Minibinder design against a Mammaliicoccus helix-turn-helix regulator

A helical methionine, with lysines nearby, marks this site on a helix-turn-helix transcriptional regulator from Mammaliicoccus. All structures and outcomes here come from computation, not from experiment.

Target sequence: MTVVIKSRYLKELMFLKGYNLSTLADEVSISISYMSQIINGKRTPSAMLATKLSKVFGVSVEELFTFKEKEESQHVQH

Starting binder, 68 residues: SLLLYMMVREHVRRARREEAAEAGGPAAAEAAEQQGGEEEERLTRDMLEEIASMSPRSARLFIRMAQQ

Computed backbone of the complex, before any changes:
């Protein structure tokens, strides 16, 4: 199993708090490119960055992240 | 435990270097590593305390991310 960010929920939190890509990247001190990859689910943040994001929005880690089955593309015959 | 401490410390070192590199390139990453001993230790202890206060599910997610 791997851990992925809940991208749709993250975007909702950004909207509610008034963050855009640039201002959130600045808040947690990373590049806009890295933040874009996180927001679009292309890259999982470090655990340290994950706690920073959770604190920015006042949510728990489990609220923002979830486990993803590595076998999601496994053949389920039915 | 000692194994959890060492894992979190190594994660803190790696994350600080990677974040510095993203912000300011190889020179910033190297500077962060050179300056890091006391700050790494503080961040490591702070993160261990946070893990202890997390729900079990949040802690499992955090630990998995630290290992990925």
């Amino acid at each position: 199993m791997t851990v992925v960010i809940k991208s749709r929920y993250l975007k909702e939190l950004m909207f509610l708090k008034g963050y855009n890509l640039s201002t959130l990247a600045d808040e947690v001190s990373i590049s806009i490119s890295y933040m874009s990859q996180i927001i679009n689910g292309k890259r999982t943040p470090s655990a340290m960055l994950a706690t920073k994001l959770s604190k920015v929005f006042g949510v728990s880690v489990e609220e923002l992240f979830t486990f993803k089955e590595k076998e999601e593309s496994q053949h389920v015959q039915h | 435990s000692l194994l959890l401490y060492m894992m979190v410390r190594e994660h803190v070192r790696r994350a600080r270097r990677e974040e510095a590199a993203e912000a300011g390139g190889p020179a910033a990453a190297e500077a962060a590593e050179q300056q890091g001993g006391e700050e790494e230790e503080r961040l490591t202890r702070d993160m261990l305390e946070e893990i202890a206060s997390m729900s079990p599910r949040s802690a499992r997610l955090f630990i998995r991310m630290a290992q990925q």

The binder's first two helices meet at that methionine, target M48, while helix 3 covers a mostly nonpolar patch including target V3, A47, V61 and F67. Each round mutates the baseline, the best design so far. Residues are the binder's unless identified as the target's.

Round 1 combines A15G, F62D and M65G, and is far less likely to bind, by the model. Originally A15 rests on target M48, F62 on target A47 and T51, and M65 on the patch around target V3. The variant has no reliable placement. Removing side chains and adding charge at a greasy surface are both plausible causes.

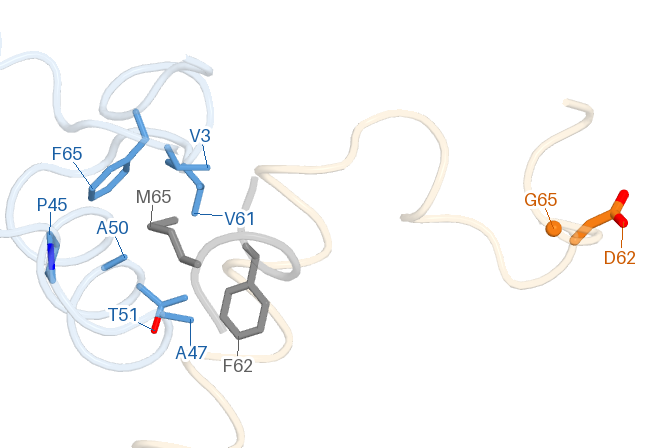
M65G and F62D overlaid on the earlier pose, with old side chains gray, new ones orange, and target residues including V3, A47 and V61 blue. These views use one predicted model apiece and draw its polar contacts as dashes; the text follows the consensus of the predictions, so the two can differ.

In round 2, H11L with M65S underperforms in silico. H11 in helix 1 hydrogen-bonds to the target backbone at A47 and M48, which a leucine side chain cannot do. Serine at 65 only grazes target V3 and A47, and the binder shifts. Either loss could be responsible.

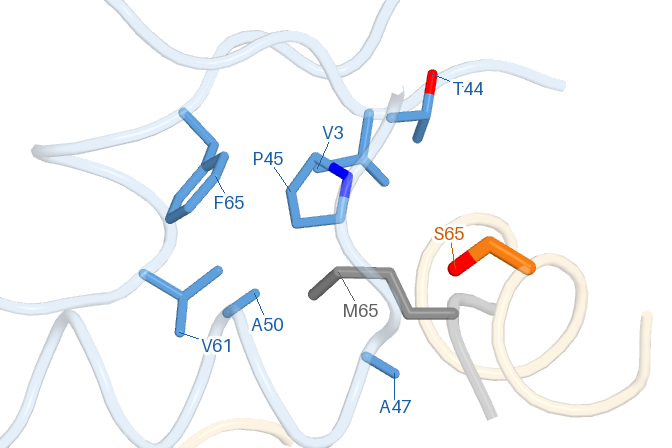
M65S beside target V3, T44 and A47.

Round 3 brings E22Q, E50S and S58Y, which the calculation favors. Positions 22 and 50 give up salt bridges to target R43 and K55, respectively. In helix 3, position 58 trades hydrogen bonds with target E62 for packing against target E62 and F67, while H11 and V12 settle onto target M48. The added packing may outweigh the polar losses. All three mutations enter the baseline.

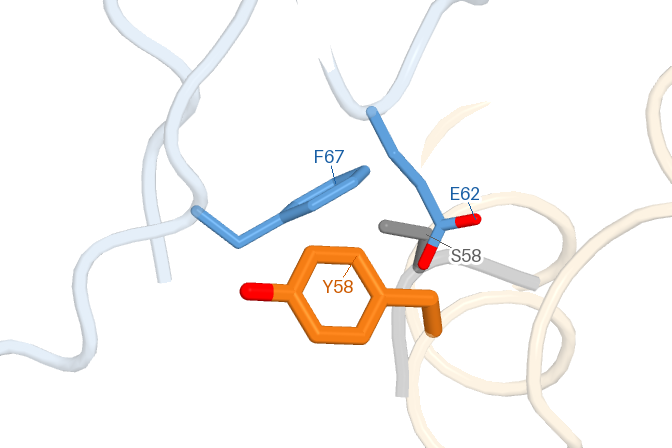
S58Y with target E62 and F67, the old binder overlaid on the new pose.

A15I, E19P and L43V, in round 4, are expected to hurt greatly. All three original residues touch target M48, and E19 pairs with target K52. No dependable pose emerges. Proline may disrupt helix 1, and the branched replacements may fit poorly around the methionine.

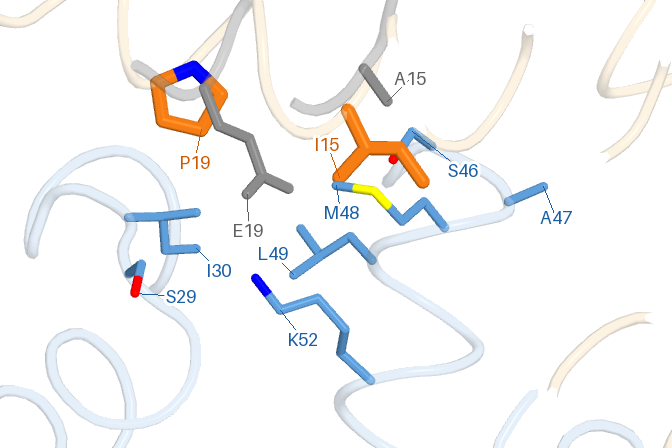
E19P and A15I overlaid on the earlier pose near target I30, M48 and K52.

Round 5 tries A15L, R57Y and R64I, and underperforms badly in silico. L15 reaches target S46 as well as M48, Y57 brushes target E69, and I64 lies against target M1. However, E19 loses its packing on target I30 and M48, so a larger residue at 15 may be nudging helix 1 away.

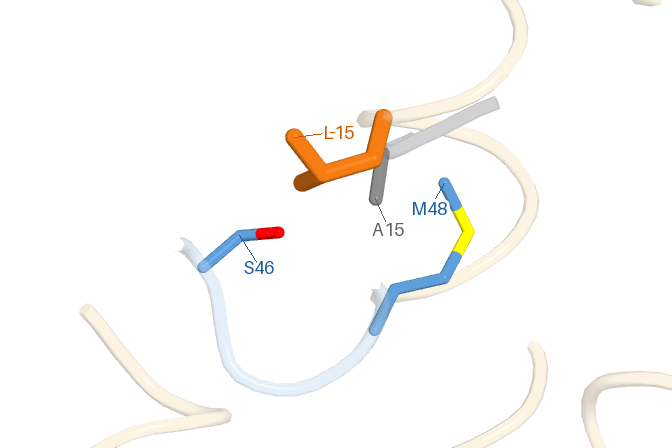
A15L next to target S46 and M48.

With L61Y and A66P, round 6 is strongly disfavored by the calculation. L61 touches target M1 and F67, whereas tyrosine keeps only the former. Position 66 loses its light contact with target A47, and M65 leaves target S46 and F67. Proline may distort the end of helix 3.

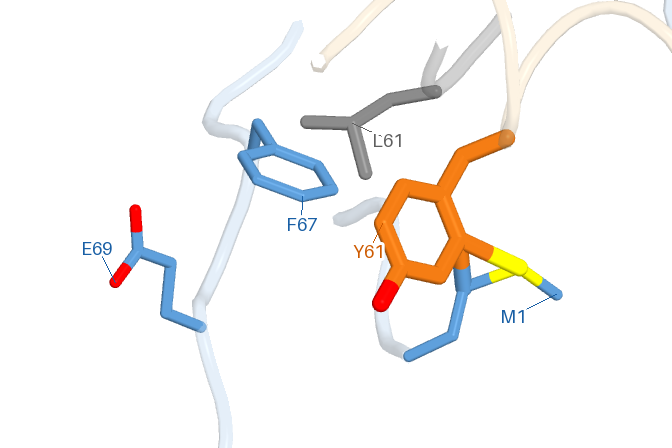
L61Y among target M1, F67 and E69.

Round 7 introduces S55D, F62M and R64W, making binding much less likely, by the model. S55 and R64 only skim the target, but F62 sits against target A47, V61 and F67. The variant's position is uncertain. Losing that ring could matter, as could placing aspartate near the acidic target E62.

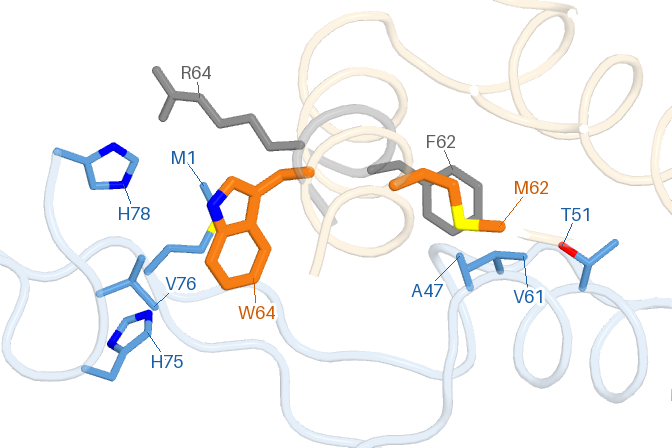
F62M and R64W with target M1, A47, T51 and V61.

The round 8 pair, D46L and M47E, is expected to hurt severely. In helix 2, D46 forms a salt bridge with target K55, and M47 covers target A47, M48 and T51. The model cannot place the variant reliably, perhaps because a nonpolar group now faces a charge and a charge faces nonpolar surface.

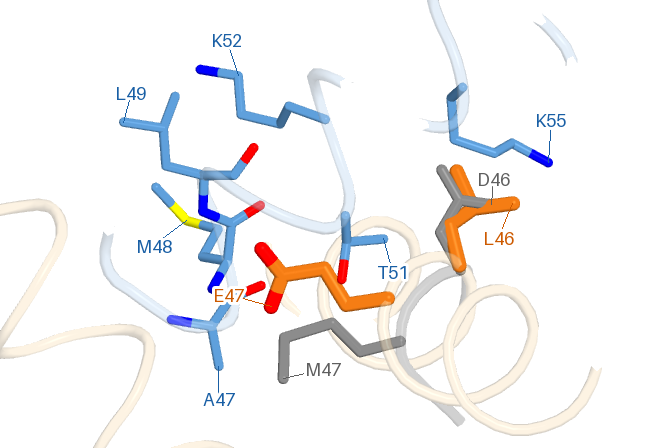
M47E and D46L overlaid on the earlier pose by target M48, T51 and K55.

Round 9 makes V12I, E19W and A66G, and the calculation heavily disfavors it. I12 still meets target M48, and G66 lightly brushes the target around P45. Tryptophan adds contact with target S29 but forfeits the salt bridge to target K52. H11 also loses its hydrogen bond and packing with target M48, which may contribute.

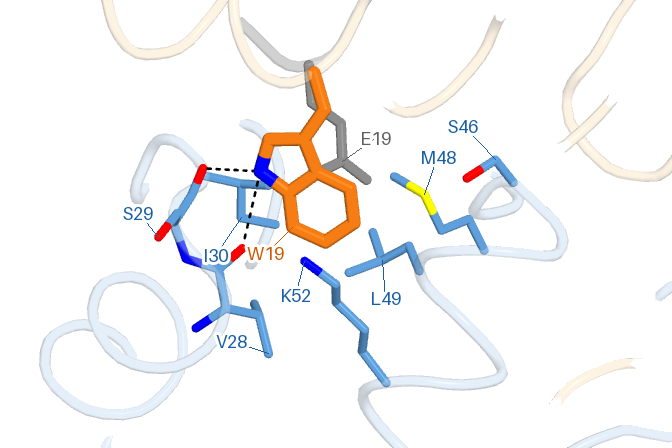
E19W near target S29, I30, M48 and K52.

H11Y, A31N and M65W make up round 10, which underperforms in silico. Y11 hydrogen-bonds to the target backbone at A47 and M48, W65 adds a bond to the backbone of target P45, and position 31 stays off the interface. These local gains do not explain the result. Possibly the larger rings loosen neighboring packing, since V12 and M47 both leave target M48.

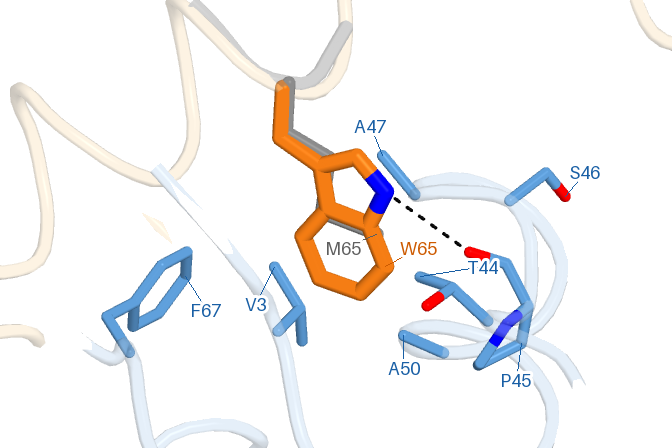
M65W beside target V3, P45, A47 and F67.

In round 11, M47Y, R57A and A66V leave the design far less likely to bind, by the model. R57 has no consistent partner in the baseline, and A66 hardly reaches target A47. With no trustworthy pose, one guess is that a rigid tyrosine cannot replace the flexible M47 against target A47, M48 and T51.

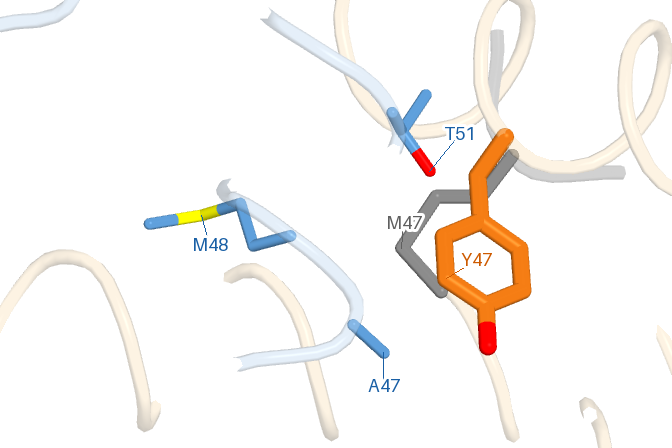
M47Y with target A47, M48 and T51.

Round 12 pairs Q22Y with S50W and is sharply disfavored by the calculation. Beforehand, Q22 lies on target Y34 and S50 just reaches target T51 and V61. Afterward there is no convincing placement, so the contacts cannot show which aromatic residue is at fault.

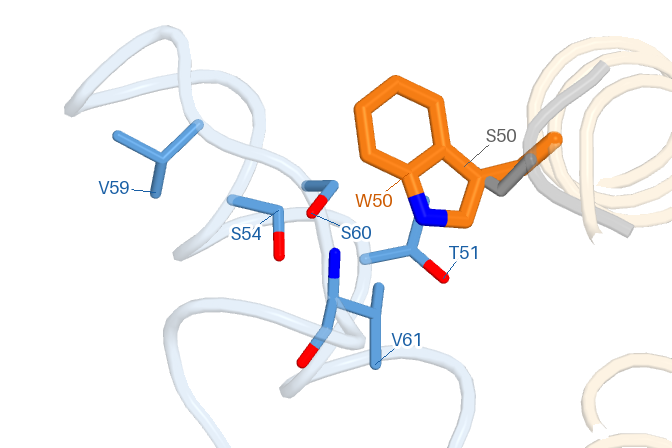
S50W near target T51, S54 and V61.

Round 13, with Q22E and Y58R, outperforms the baseline in silico. E22 exchanges packing on target Y34 for its original salt bridge to target R43. R58 keeps the packing on target E62 and F67 and adds a salt bridge to that glutamate. Meanwhile E39 replaces E19 as the partner of target K52. Better charge pairing is a likely explanation, and both mutations join the baseline.

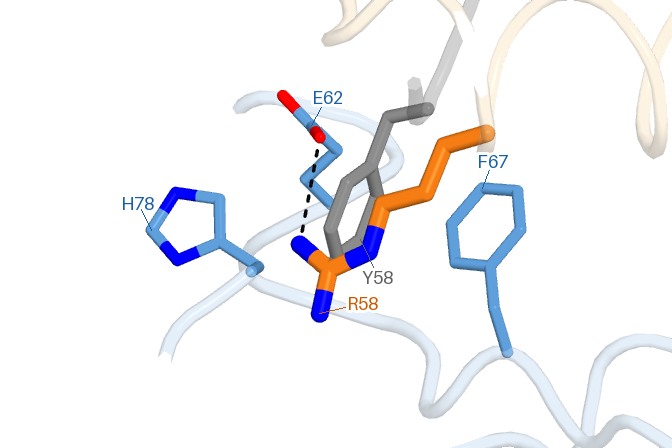
Y58R alongside target E62 and F67.

For round 14, Q35G, S50F and R58T leave the predicted binding about level. Position 35 has no lasting contact either way. F50 spreads over target T51, S54, K55, S60 and V61, while T58 keeps its packing and swaps the salt bridge with target E62 for a hydrogen bond. The extra contact brings no net gain, and the baseline stands.

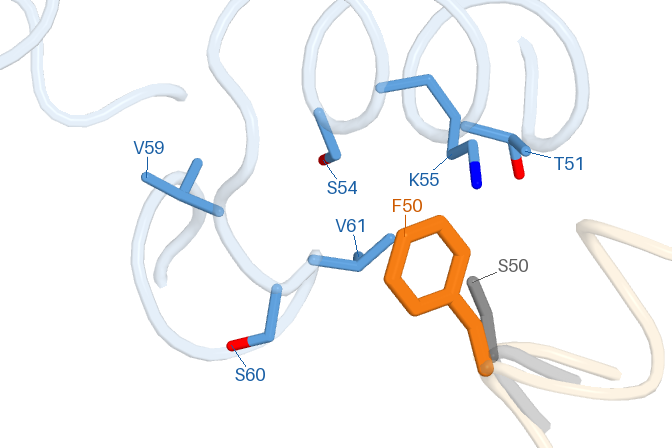
S50F with target T51, K55 and V61.

Round 15 applies H11L and M54Y, which are expected to hurt considerably. H11 bonds to the backbone of target M48, and the loop residue M54 nestles against target V61, E62 and F67. The variant finds no clear pose. Losing the histidine's bond would fit round 2, though neither round isolates H11L.

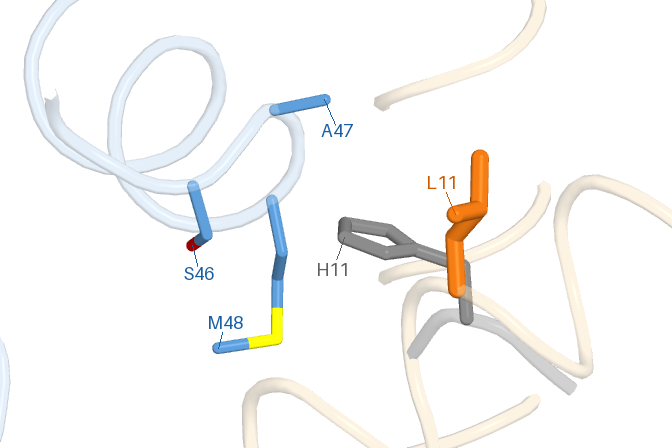
H11L overlaid on the earlier pose at target S46, A47 and M48.

In round 16, A31E and R58T come out about even in silico. Position 31 remains out of contact. Threonine again packs against target E62 and F67, with a hydrogen bond replacing the salt bridge, which suggests that a positive charge at 58 is dispensable. Neither mutation is kept.

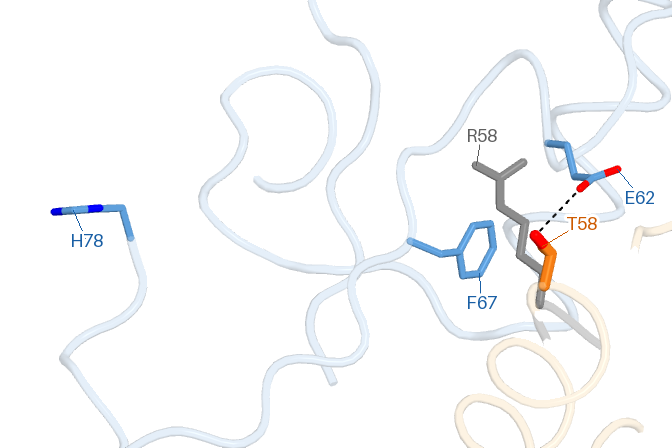
R58T beside target E62 and F67.

The best design overall comes from round 13 and is far more likely to bind than the start, by the model. Because position 22 returns to glutamate, its net mutations are E50S and S58R.

Final sequence: SLLLYMMVREHVRRARREEAAEAGGPAAAEAAEQQGGEEEERLTRDMLESIASMSPRRARLFIRMAQQ

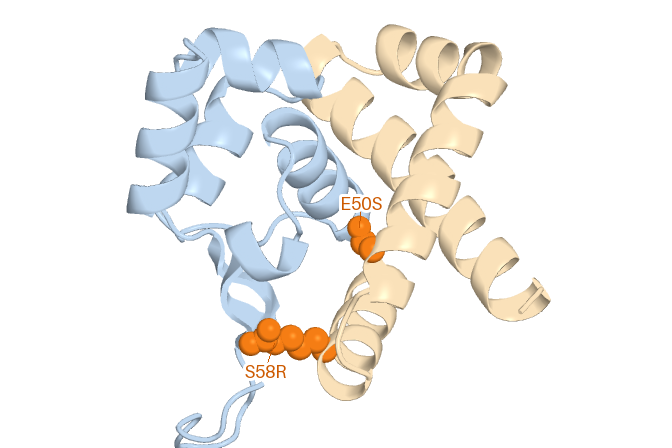
The final complex, with the target pale blue, the binder pale orange, and the E50S and S58R side chains as orange spheres.

The predictions favor a binder that surrounds target M48 with H11, V12, A15, R16, L43 and M47, keeping a backbone-bonding histidine at 11, a small residue at 15 and a flexible nonpolar one at 47. M54, L61, F62 and M65 supply hydrophobic cover for target V3, A47, V61 and F67. At the edges, the favored design offers glutamates to target R43 and K52. Position 58 appears to suit a side chain that both packs and makes a polar bond to target E62, such as arginine or threonine, and serine suffices at 50.

The calculations disfavor designs with prolines in the contacting helices, acidic residues at 47 or 62, very small residues at 65, or extra bulk crowding target M48. Since mutations are always tested in groups, each single-position preference remains an inference.